# Nanobody substitutions against the ribonuclease P protein component

The target is the ribonuclease P protein component from Bacteria candidate phyla.

Target sequence: MLPRENRLSAEFDFRRLKRDGQRYGTPFFNLFLLSNQKDPVRFGFVVSTHVSKLATRRNRLKRILRAQIEEFLPAIRGGTWGAFWVREPALGANSQVLRQAVEQTLKRAGVLW

Starting nanobody, numbered sequentially along the chain: QVQLQESGGGLVQAGGSLRLSCAASGSISGIAVGGWYRQAPGKEREFVAAIANTGYRNYADSVKGRFTISRDNAKNTVYLQMNSLKPEDTAVYYCAVILDVNTNKEYWGQGTQVTVSS

Co-folded model of the target and the binder:
């Protein structure tokens, strides 16, 4: 479970990430990242009703992505804030495929040790 | 006060193996992430490998399949097993650790020379 202090939750911060963050796209999500932010590392997850009208499915996707970020968390460079905007194809992807996409995106962004 | 002691470097022929150790001592309760960077003469320091207390491991593409990072939590020590060494692996290898992900304080070793002759 991703600790509360490592969760991004304020609507203002999500809007700032989408507006000012560096965007990294995959078939499953867009990841927006800001560097040089206040510690600790924080991540947020957006799954809109356009991805699924079922809240249980949206929450399941959020739980999967949070667990993956929790695994990588010690290796994520300090000052990193990020947010995932999940896309519909993530519904059909198994967790290993999503994990690989997350890991490769973080590596591409240069924020993993 | 935290100190890092690197060991295990030296001269080895191409194709050979070395194992680096990085022991953390002082007032610590554990290592959140530990890893290795290297710097060849005239080049920038580059990432080699890292291991997190969650079990996550990351490797630079240039060392995948040849190097293995591991840790011994009881000894607060991180190891880098380097197999199939090549002359391009020649560098000073630096251990780095973060004890607490929320403070992002990095501790660095003084470096150990690895030289791979052809």
């Amino acid at each position: 479970m991703l600790p509360r202090e490592n969760r991004l939750s304020a609507e203002f911060d999500f809007r700032r990430l989408k507006r000012d963050g560096q965007r990294y796209g995959t078939p499953f999500f867009n990841l927006f990242l800001l560097s040089n932010q206040k510690d600790p590392v924080r991540f947020g997850f957006v799954v809109s009703t356009h991805v699924s009208k079922l809240a249980t499915r949206r929450n399941r996707l959020k739980r999967i992505l949070r667990a993956q970020i929790e695994e990588f968390l010690p290796a994520i460079r300090g000052g990193t804030w990020g947010a995932f905007w999940v896309r519909e194809p993530a519904l059909g992807a198994n967790s290993q495929v999503l994990r690989q996409a997350v890991e490769q995106t973080l590596k591409r962004a240069g924020v993993l040790w | 006060q935290v100190q890092l002691q690197e060991s295990g470097g030296g001269l080895v022929q191409a194709g050979g193996s070395l194992r680096l150790s990085c022991a953390a001592s002082g007032s610590i309760s554990g290592i959140a992430v530990g890893g290795w960077y290297r710097q060849a003469p005239g080049k920038e320091r580059e990432f080699v490998a890292a291991i997190a207390n969650t079990g996550y491991r990351n490797y630079a593409d240039s060392v995948k399949g040849r190097f293995t990072i591991s840790r011994d939590n009881a000894k607060n020590t991180v190891y880098l097993q380097m197999n199939s060494l090549k002359p391009e692996d020649t560098a000073v290898y630096y251990c780095a650790v973060i004890l607490d992900v929320n403070t992002n304080k990095e501790y660095w070793g003084q470096g150990t020379q690895v030289t791979v002759s052809s």

All structures and binding outcomes here are computational predictions, and none has been measured.

## Asn58 to Tyr

Changing Asn58 to Tyr in CDR2 gives a mutant that is predicted to bind far worse than the starting design, which remains the baseline. The asparagine hydrogen-bonds to the target's Lys107 and to the backbone of its Trp113. With tyrosine, the nanobody cannot be placed reliably. A bulky ring probably cannot reproduce the bonds of the short amide.

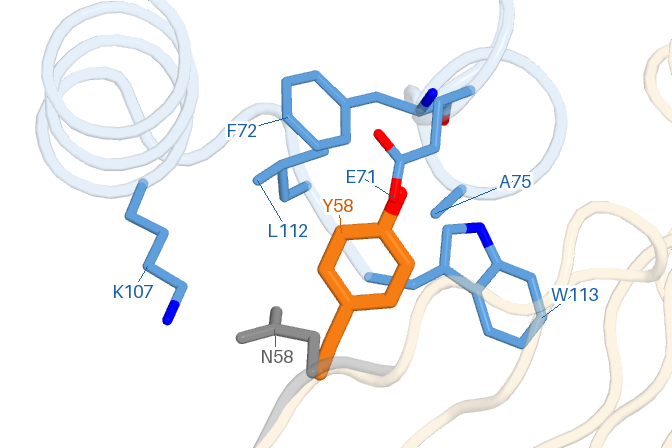
Asn58 to Tyr, laid onto the earlier pose near target Lys107, Leu112 and Trp113, with the old side chain gray, the new one orange and target residues blue. Each close-up shows one of several predicted models, with close polar atoms joined by dashes; the text goes by what most predictions agree on, which may be fewer bonds.

## Ala32 to Phe

The substitution of Ala32 to Phe in CDR1 ranks worse and is dropped. The alanine only grazes the target's Pro74, and the mutant has no dependable binding pose. There may be too little room for a ring here, though so faint a contact says little about the cause.

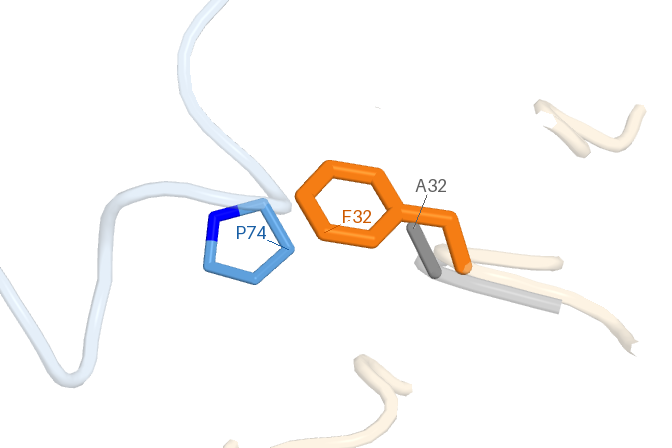
Ala32 to Phe, shown with target Pro74.

## Tyr56 to Leu

Tyr56 to Leu, in CDR2, is expected to hurt greatly, so the tyrosine stays. It lies against the target's Glu71, Phe72, Ala75, Glu103 and Leu112, and hydrogen-bonds to Glu103. The leucine mutant's position on the target is uncertain. Leucine is hydrophobic, but its shorter, branched shape probably cannot cover this patch as a flat ring does.

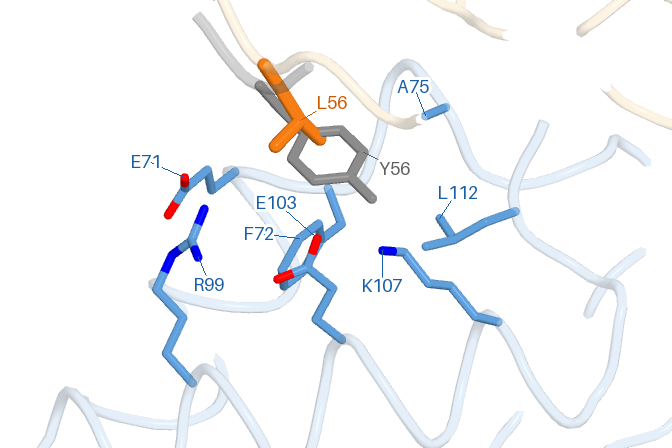
Tyr56 to Leu, among target Glu71, Phe72, Ala75, Glu103 and Leu112.

## Asn104 to Arg

With Asn104 to Arg in CDR3, the nanobody is predicted to bind better, and this mutant becomes the baseline. The asparagine touches only the target's Gly78. Arginine keeps that contact, reaches Val41 and hydrogen-bonds to the target backbone at Leu73, Pro74 and Ile76, where a helix gives way to a loop. Carbonyls at the end of a helix are good partners for a positive hydrogen-bond donor, which may explain the gain.

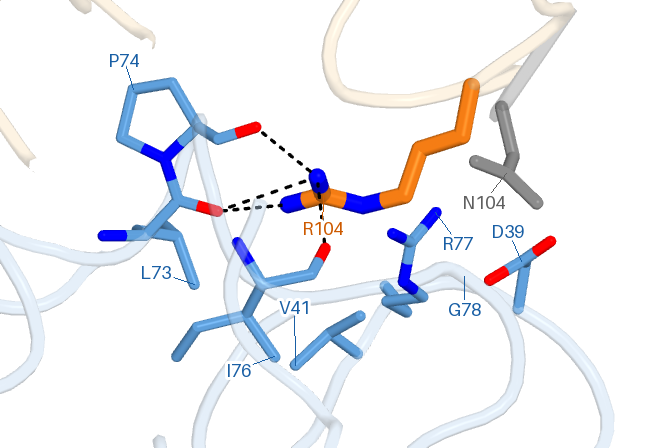
Asn104 to Arg, with target Val41, Leu73, Pro74, Ile76 and Gly78.

## Tyr56 to Lys

The Tyr56 to Lys mutant ranks far worse than the Arg104 baseline and is set aside. The tyrosine's contacts with the target's Glu71, Phe72, Ala75 and Glu103 give way to an unresolved binding mode. Lysine could in principle pair with either glutamate, but a thin, flexible chain seems a poor replacement for the ring's broad face.

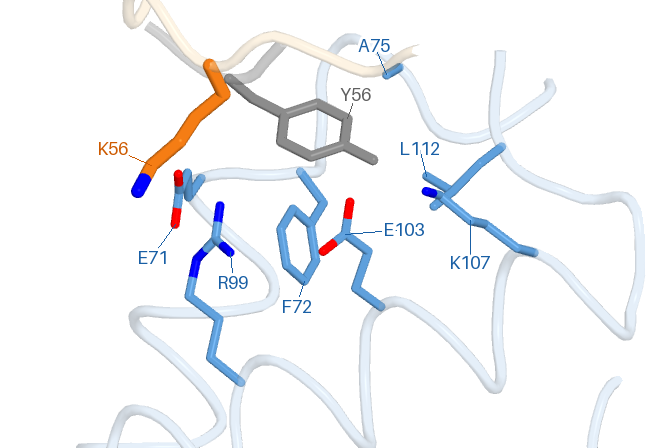
Tyr56 to Lys, laid onto the earlier pose near target Glu71, Phe72, Ala75 and Glu103.

## Glu106 to Arg

Reversing a CDR3 charge with Glu106 to Arg leaves predicted binding about the same, and the baseline keeps its glutamate. Both side chains rest against the target's Trp113, but only glutamate forms a salt bridge with its Arg77.

Elsewhere, the binder's Tyr56 trades its hydrogen bond to target Glu103 for one to the Trp113 backbone, and the binder's Lys64 is no longer near the like charge of target Lys107. These shifts may offset the loss, or the salt bridge may contribute little.

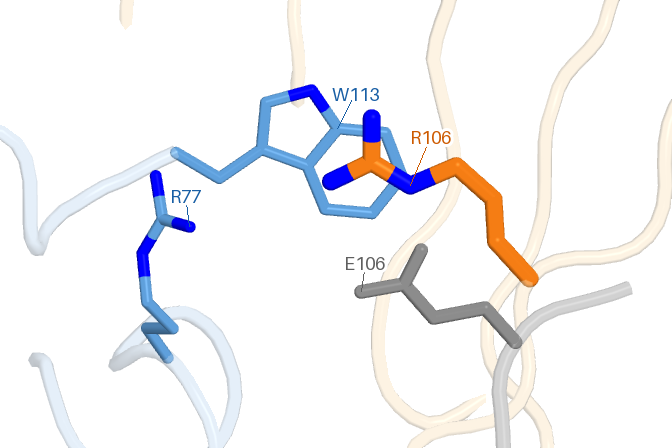
Glu106 to Arg, beside target Arg77 and Trp113.

## Tyr56 to Ser

Predicted binding is far worse with Tyr56 to Ser, and the baseline is unchanged. The tyrosine spans the target surface from Glu71 to Glu103, whereas the serine mutant yields no trustworthy complex. Serine keeps a hydroxyl but is probably much too small to fill that space.

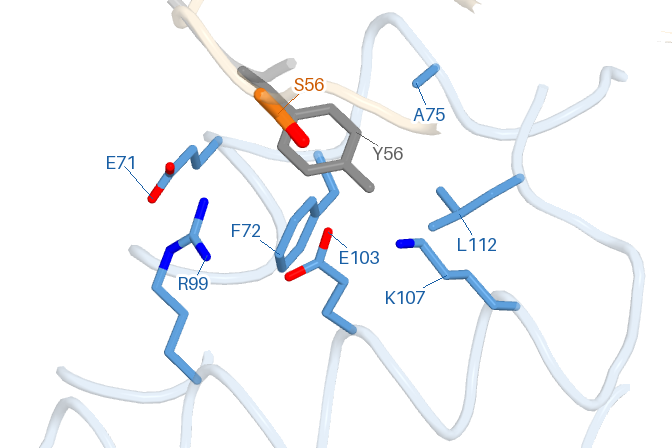
Tyr56 to Ser, with target Glu71, Phe72, Ala75 and Glu103.

## Val101 to Ile

Val101 to Ile, in CDR3, is expected to help and joins Arg104 in the baseline. Valine contacts the target's Pro74, while isoleucine contacts both Pro74 and Leu73. The extra carbon likely extends the hydrophobic fit along the helix while preserving a compact, branched shape.

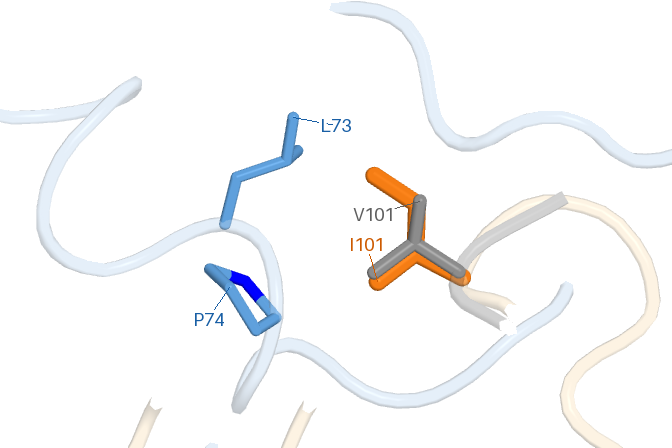
Val101 to Ile, next to target Leu73 and Pro74.

## Thr54 to Val

Substituting Thr54 to Val in CDR2 ranks far worse, so threonine is retained. It sits against the target's Glu71 and Pro74 and hydrogen-bonds to the Glu71 backbone. The valine mutant cannot be positioned with confidence. Valine is nearly the same shape, with a methyl in place of the hydroxyl, which points to the lost hydrogen bond as the likely cause.

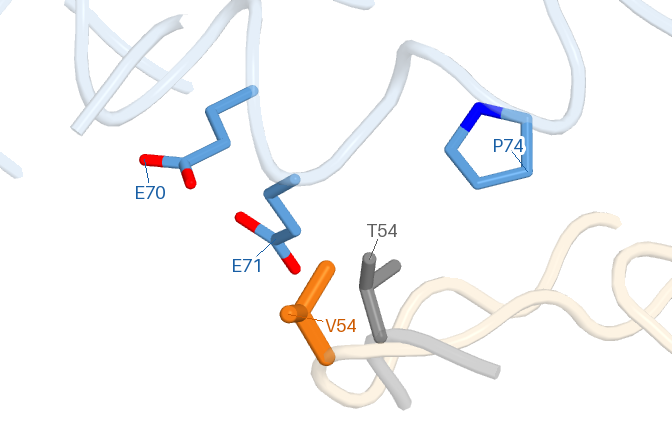
Thr54 to Val, laid onto the earlier pose beside target Glu70, Glu71 and Pro74.

## Ile101 to Pro

The nanobody carrying Ile101 to Pro is predicted to bind worse, and the baseline stands. Isoleucine leans on the target's Leu73 and Pro74, but proline makes no consistent contact with the target. Its side chain loops back onto its own backbone, which probably limits its reach and may also reshape CDR3.

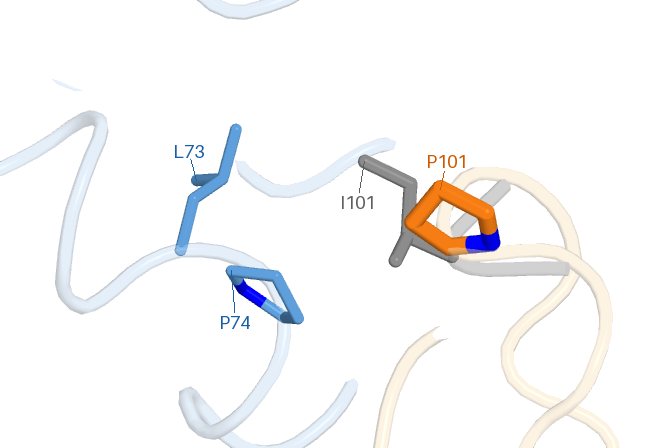
Ile101 to Pro, with target Leu73 and Pro74.

## Ile98 to Lys

Ile98 to Lys, in CDR3, ranks far better and is carried forward with Ile101 and Arg104. Isoleucine contacts only the target's Trp113. Lysine preserves that contact and adds hydrogen bonds to the target backbone at Pro74 and Ile76. Its carbon chain can lie along the tryptophan while its charged tip meets the carbonyls, a plausible source of the gain.

Other CDR3 contacts shift too. The binder's Arg104 gives up its bonds to the target backbone at Leu73, Pro74 and Ile76 and bonds to that of Gln37 instead. The binder's Asn102 regains a hydrogen bond to target Asn6 and a contact with Pro40, both present in the starting design. This rearrangement may also contribute.

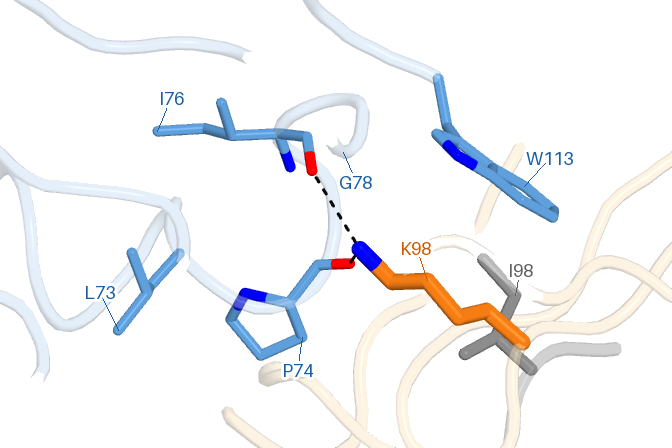
Ile98 to Lys, among target Leu73, Pro74, Ile76, Gly78 and Trp113.

## Tyr56 to Ser, with Lys98 present

On the updated baseline, Tyr56 to Ser is again predicted to bind far worse and is not kept. Tyrosine here covers the target's Glu71, Phe72, Ala75, Glu103 and Leu112, and without it the prediction settles on no reliable arrangement. The new CDR3 contacts apparently cannot make up for losing this CDR2 anchor.

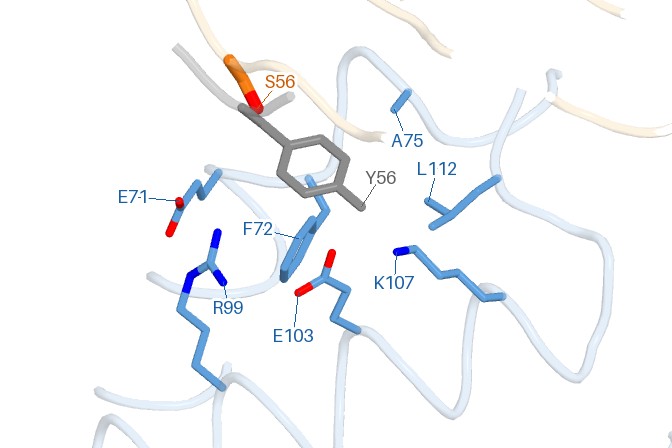
Tyr56 to Ser in the Lys98 design, with target Glu71, Phe72, Ala75, Glu103 and Leu112.

## Tyr56 to Phe

Tyr56 to Phe ranks level with the baseline, which keeps tyrosine. Phenylalanine loses the hydrogen bond to the target's Glu103 and the contact with Glu71, yet still meets Phe72, Ala75, Glu103 and Leu112. Alongside the leucine, lysine and serine mutants, this suggests that the aromatic ring is what matters and the hydroxyl is dispensable.

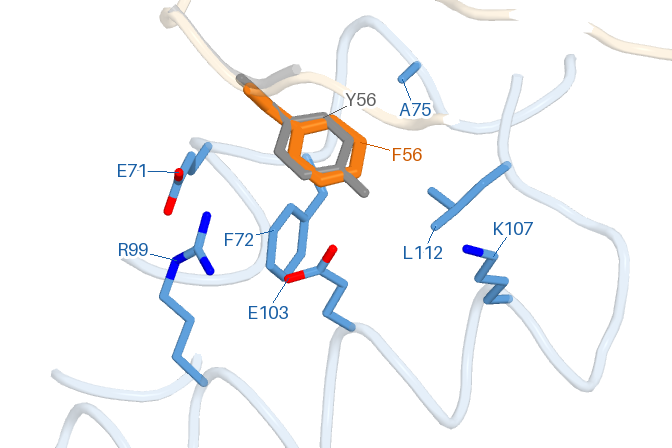
Tyr56 to Phe, among target Glu71, Phe72, Ala75, Glu103 and Leu112.

## Ala96 to Met

At the base of CDR3, Ala96 to Met is expected to hurt badly and is discarded. Both residues touch the target's Trp113, but the neighboring contacts change. The binder's Val33 loses contact with Trp113, and its framework Tyr37 touches that tryptophan instead of hydrogen-bonding to target Arg77. The binder's Lys98 also loses its bond to the target's Ile76 backbone. The longer methionine probably crowds the pocket that holds the tryptophan.

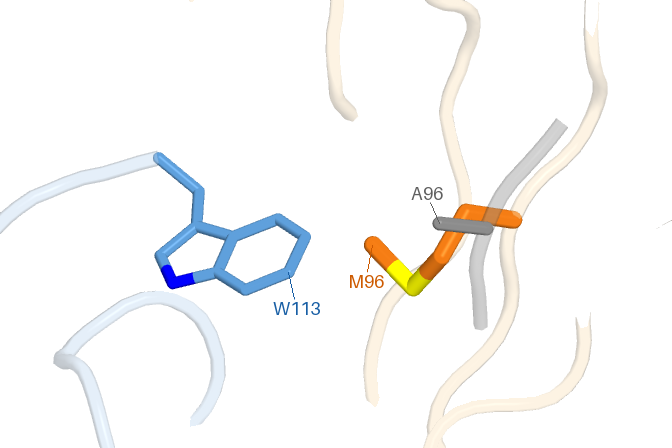
Ala96 to Met, beside target Trp113.

## Thr103 to Ile

Thr103 to Ile, in CDR3, makes no appreciable difference to predicted binding and is not adopted. Either side chain only brushes the target's Asp39. The position seems too peripheral for the change from polar to hydrophobic to matter.

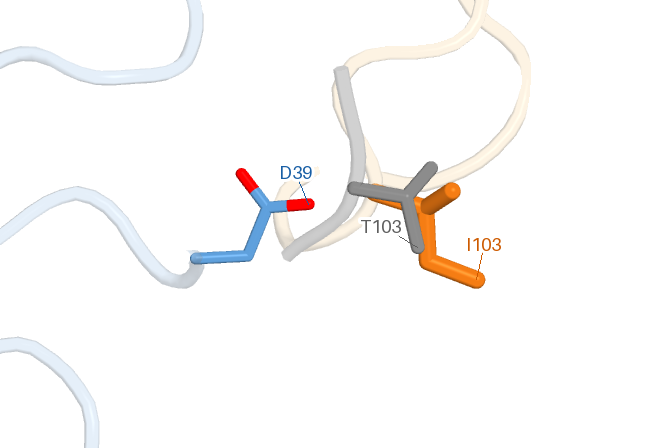
Thr103 to Ile, near target Asp39.

## Arg104 to Glu

The Arg104 to Glu mutant ranks worse, so arginine stays. In this baseline, Arg104 forms a salt bridge with the target's Asp39 and bonds to it through its own backbone, as well as bonding to the Gln37 backbone and touching Gly78. Glutamate still touches Gln37 and Gly78 but makes none of those bonds.

A negative charge probably suits the area around target Asp39 poorly. The binder's Asn102 gains a hydrogen bond and contact with target Glu5, which apparently does not compensate.

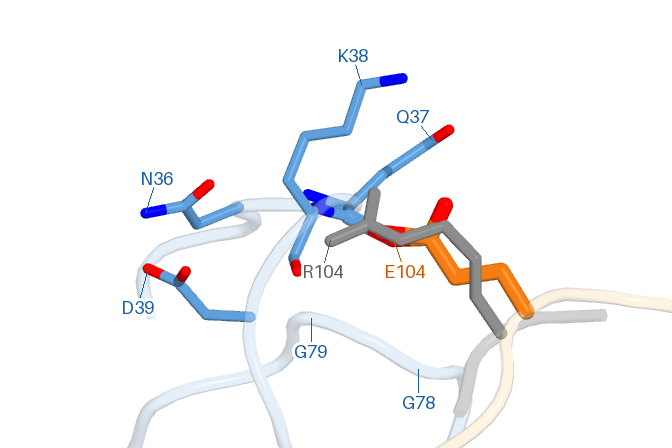
Arg104 to Glu, with target Gln37, Lys38, Asp39 and Gly78.

## Asn102 to Ser

Shortening a CDR3 side chain with Asn102 to Ser is predicted to make binding worse, and the baseline holds. Asparagine hydrogen-bonds to the target's Asn6 and rests against Pro40, whereas serine merely skims Asp39 and Pro40. Although polar, serine seems too short to reach the hydrogen-bond partner.

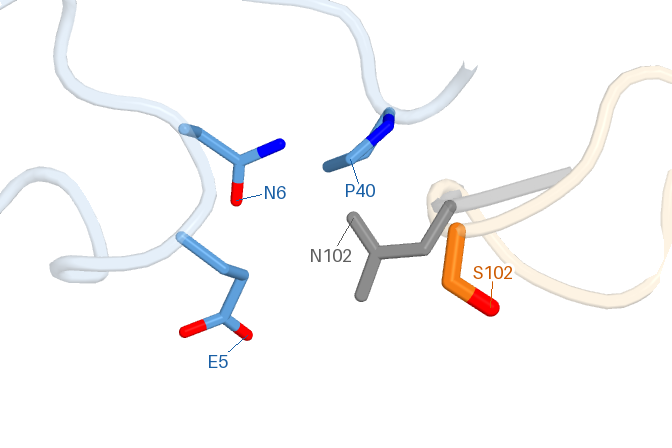
Asn102 to Ser, near target Glu5, Asn6 and Pro40.

## Ile101 to Phe

Ile101 to Phe is expected to hurt and is not carried forward. The ring touches the target's Leu73 and Pro74 just as isoleucine does, so the contacts do not explain the drop. A medium-sized branched side chain may simply fit this surface more closely.

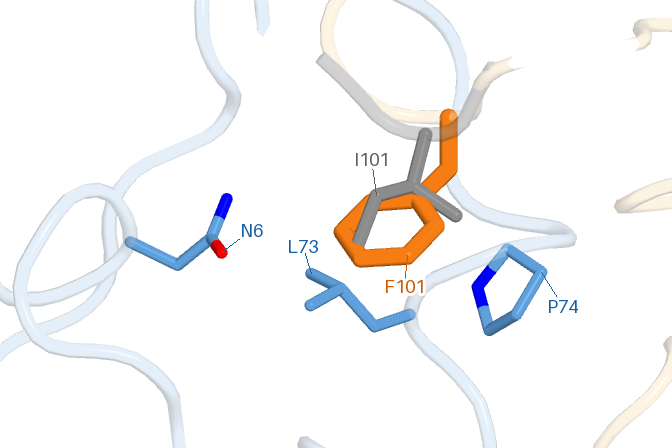
Ile101 to Phe, with target Asn6, Leu73 and Pro74.

## Lys98 to Arg

With Lys98 to Arg, the mutant ranks about the same, and lysine remains in the baseline. Arginine makes the same hydrogen bonds to the target's Pro74 and Ile76 backbone and the same contact with Trp113. The site appears to accept either long side chain with a positive, hydrogen-bonding tip.

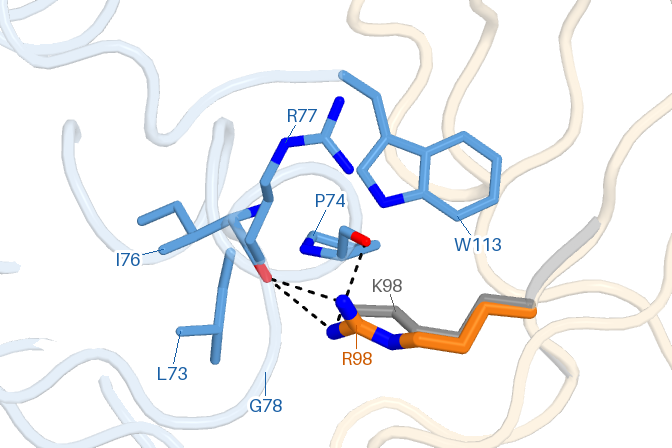
Lys98 to Arg, among target Pro74, Ile76, Arg77 and Trp113.

## The resulting design

The best design overall carries Ile98 to Lys, Val101 to Ile and Asn104 to Arg, all in CDR3. It is predicted to bind far better than the starting nanobody, and its interface is modelled with confidence.

Final sequence: QVQLQESGGGLVQAGGSLRLSCAASGSISGIAVGGWYRQAPGKEREFVAAIANTGYRNYADSVKGRFTISRDNAKNTVYLQMNSLKPEDTAVYYCAVKLDINTRKEYWGQGTQVTVSS

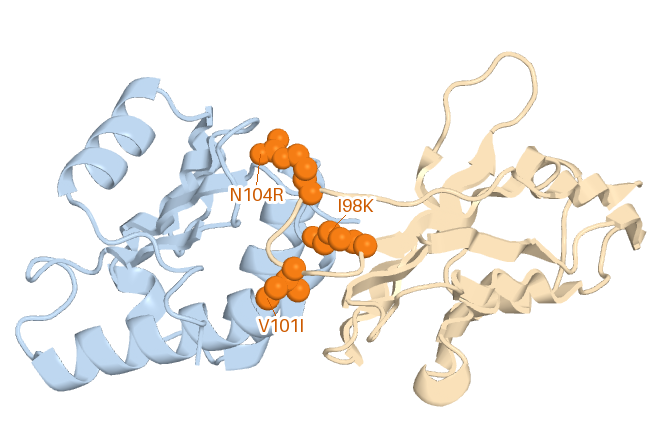
The whole final complex, with the target pale blue, the binder pale orange and the side chains that differ from the start as orange spheres.

## What this target wants from a binder

The predictions favor a binder that cradles the target's Trp113 and covers the stretch from Glu71 to Ile76. The binder's Val33, Phe47, Ala50, Ala96, Lys98 and Glu106 surround the tryptophan, and the small alanine at 96 appears to leave it the room it needs.

In CDR2, the predictions favor an aromatic ring at 56, either Tyr or Phe, together with the short hydrogen-bonding residues Thr54 and Asn58. In CDR3, they favor Lys or Arg at 98 to reach the target backbone at Pro74 and Ile76, and Ile at 101 against target Leu73 and Pro74. Asn at 102 suits target Asn6, and Arg at 104 suits the loop around target Asp39. Positions 103 and 106 each tolerate the one substitution tried.

The predictions argue against added bulk at binder positions 32, 58 and 96, and against losing the hydroxyl at 54 or the ring at 56. They also disfavor Pro or Phe at 101, a shorter side chain at 102 and a negative charge at 104.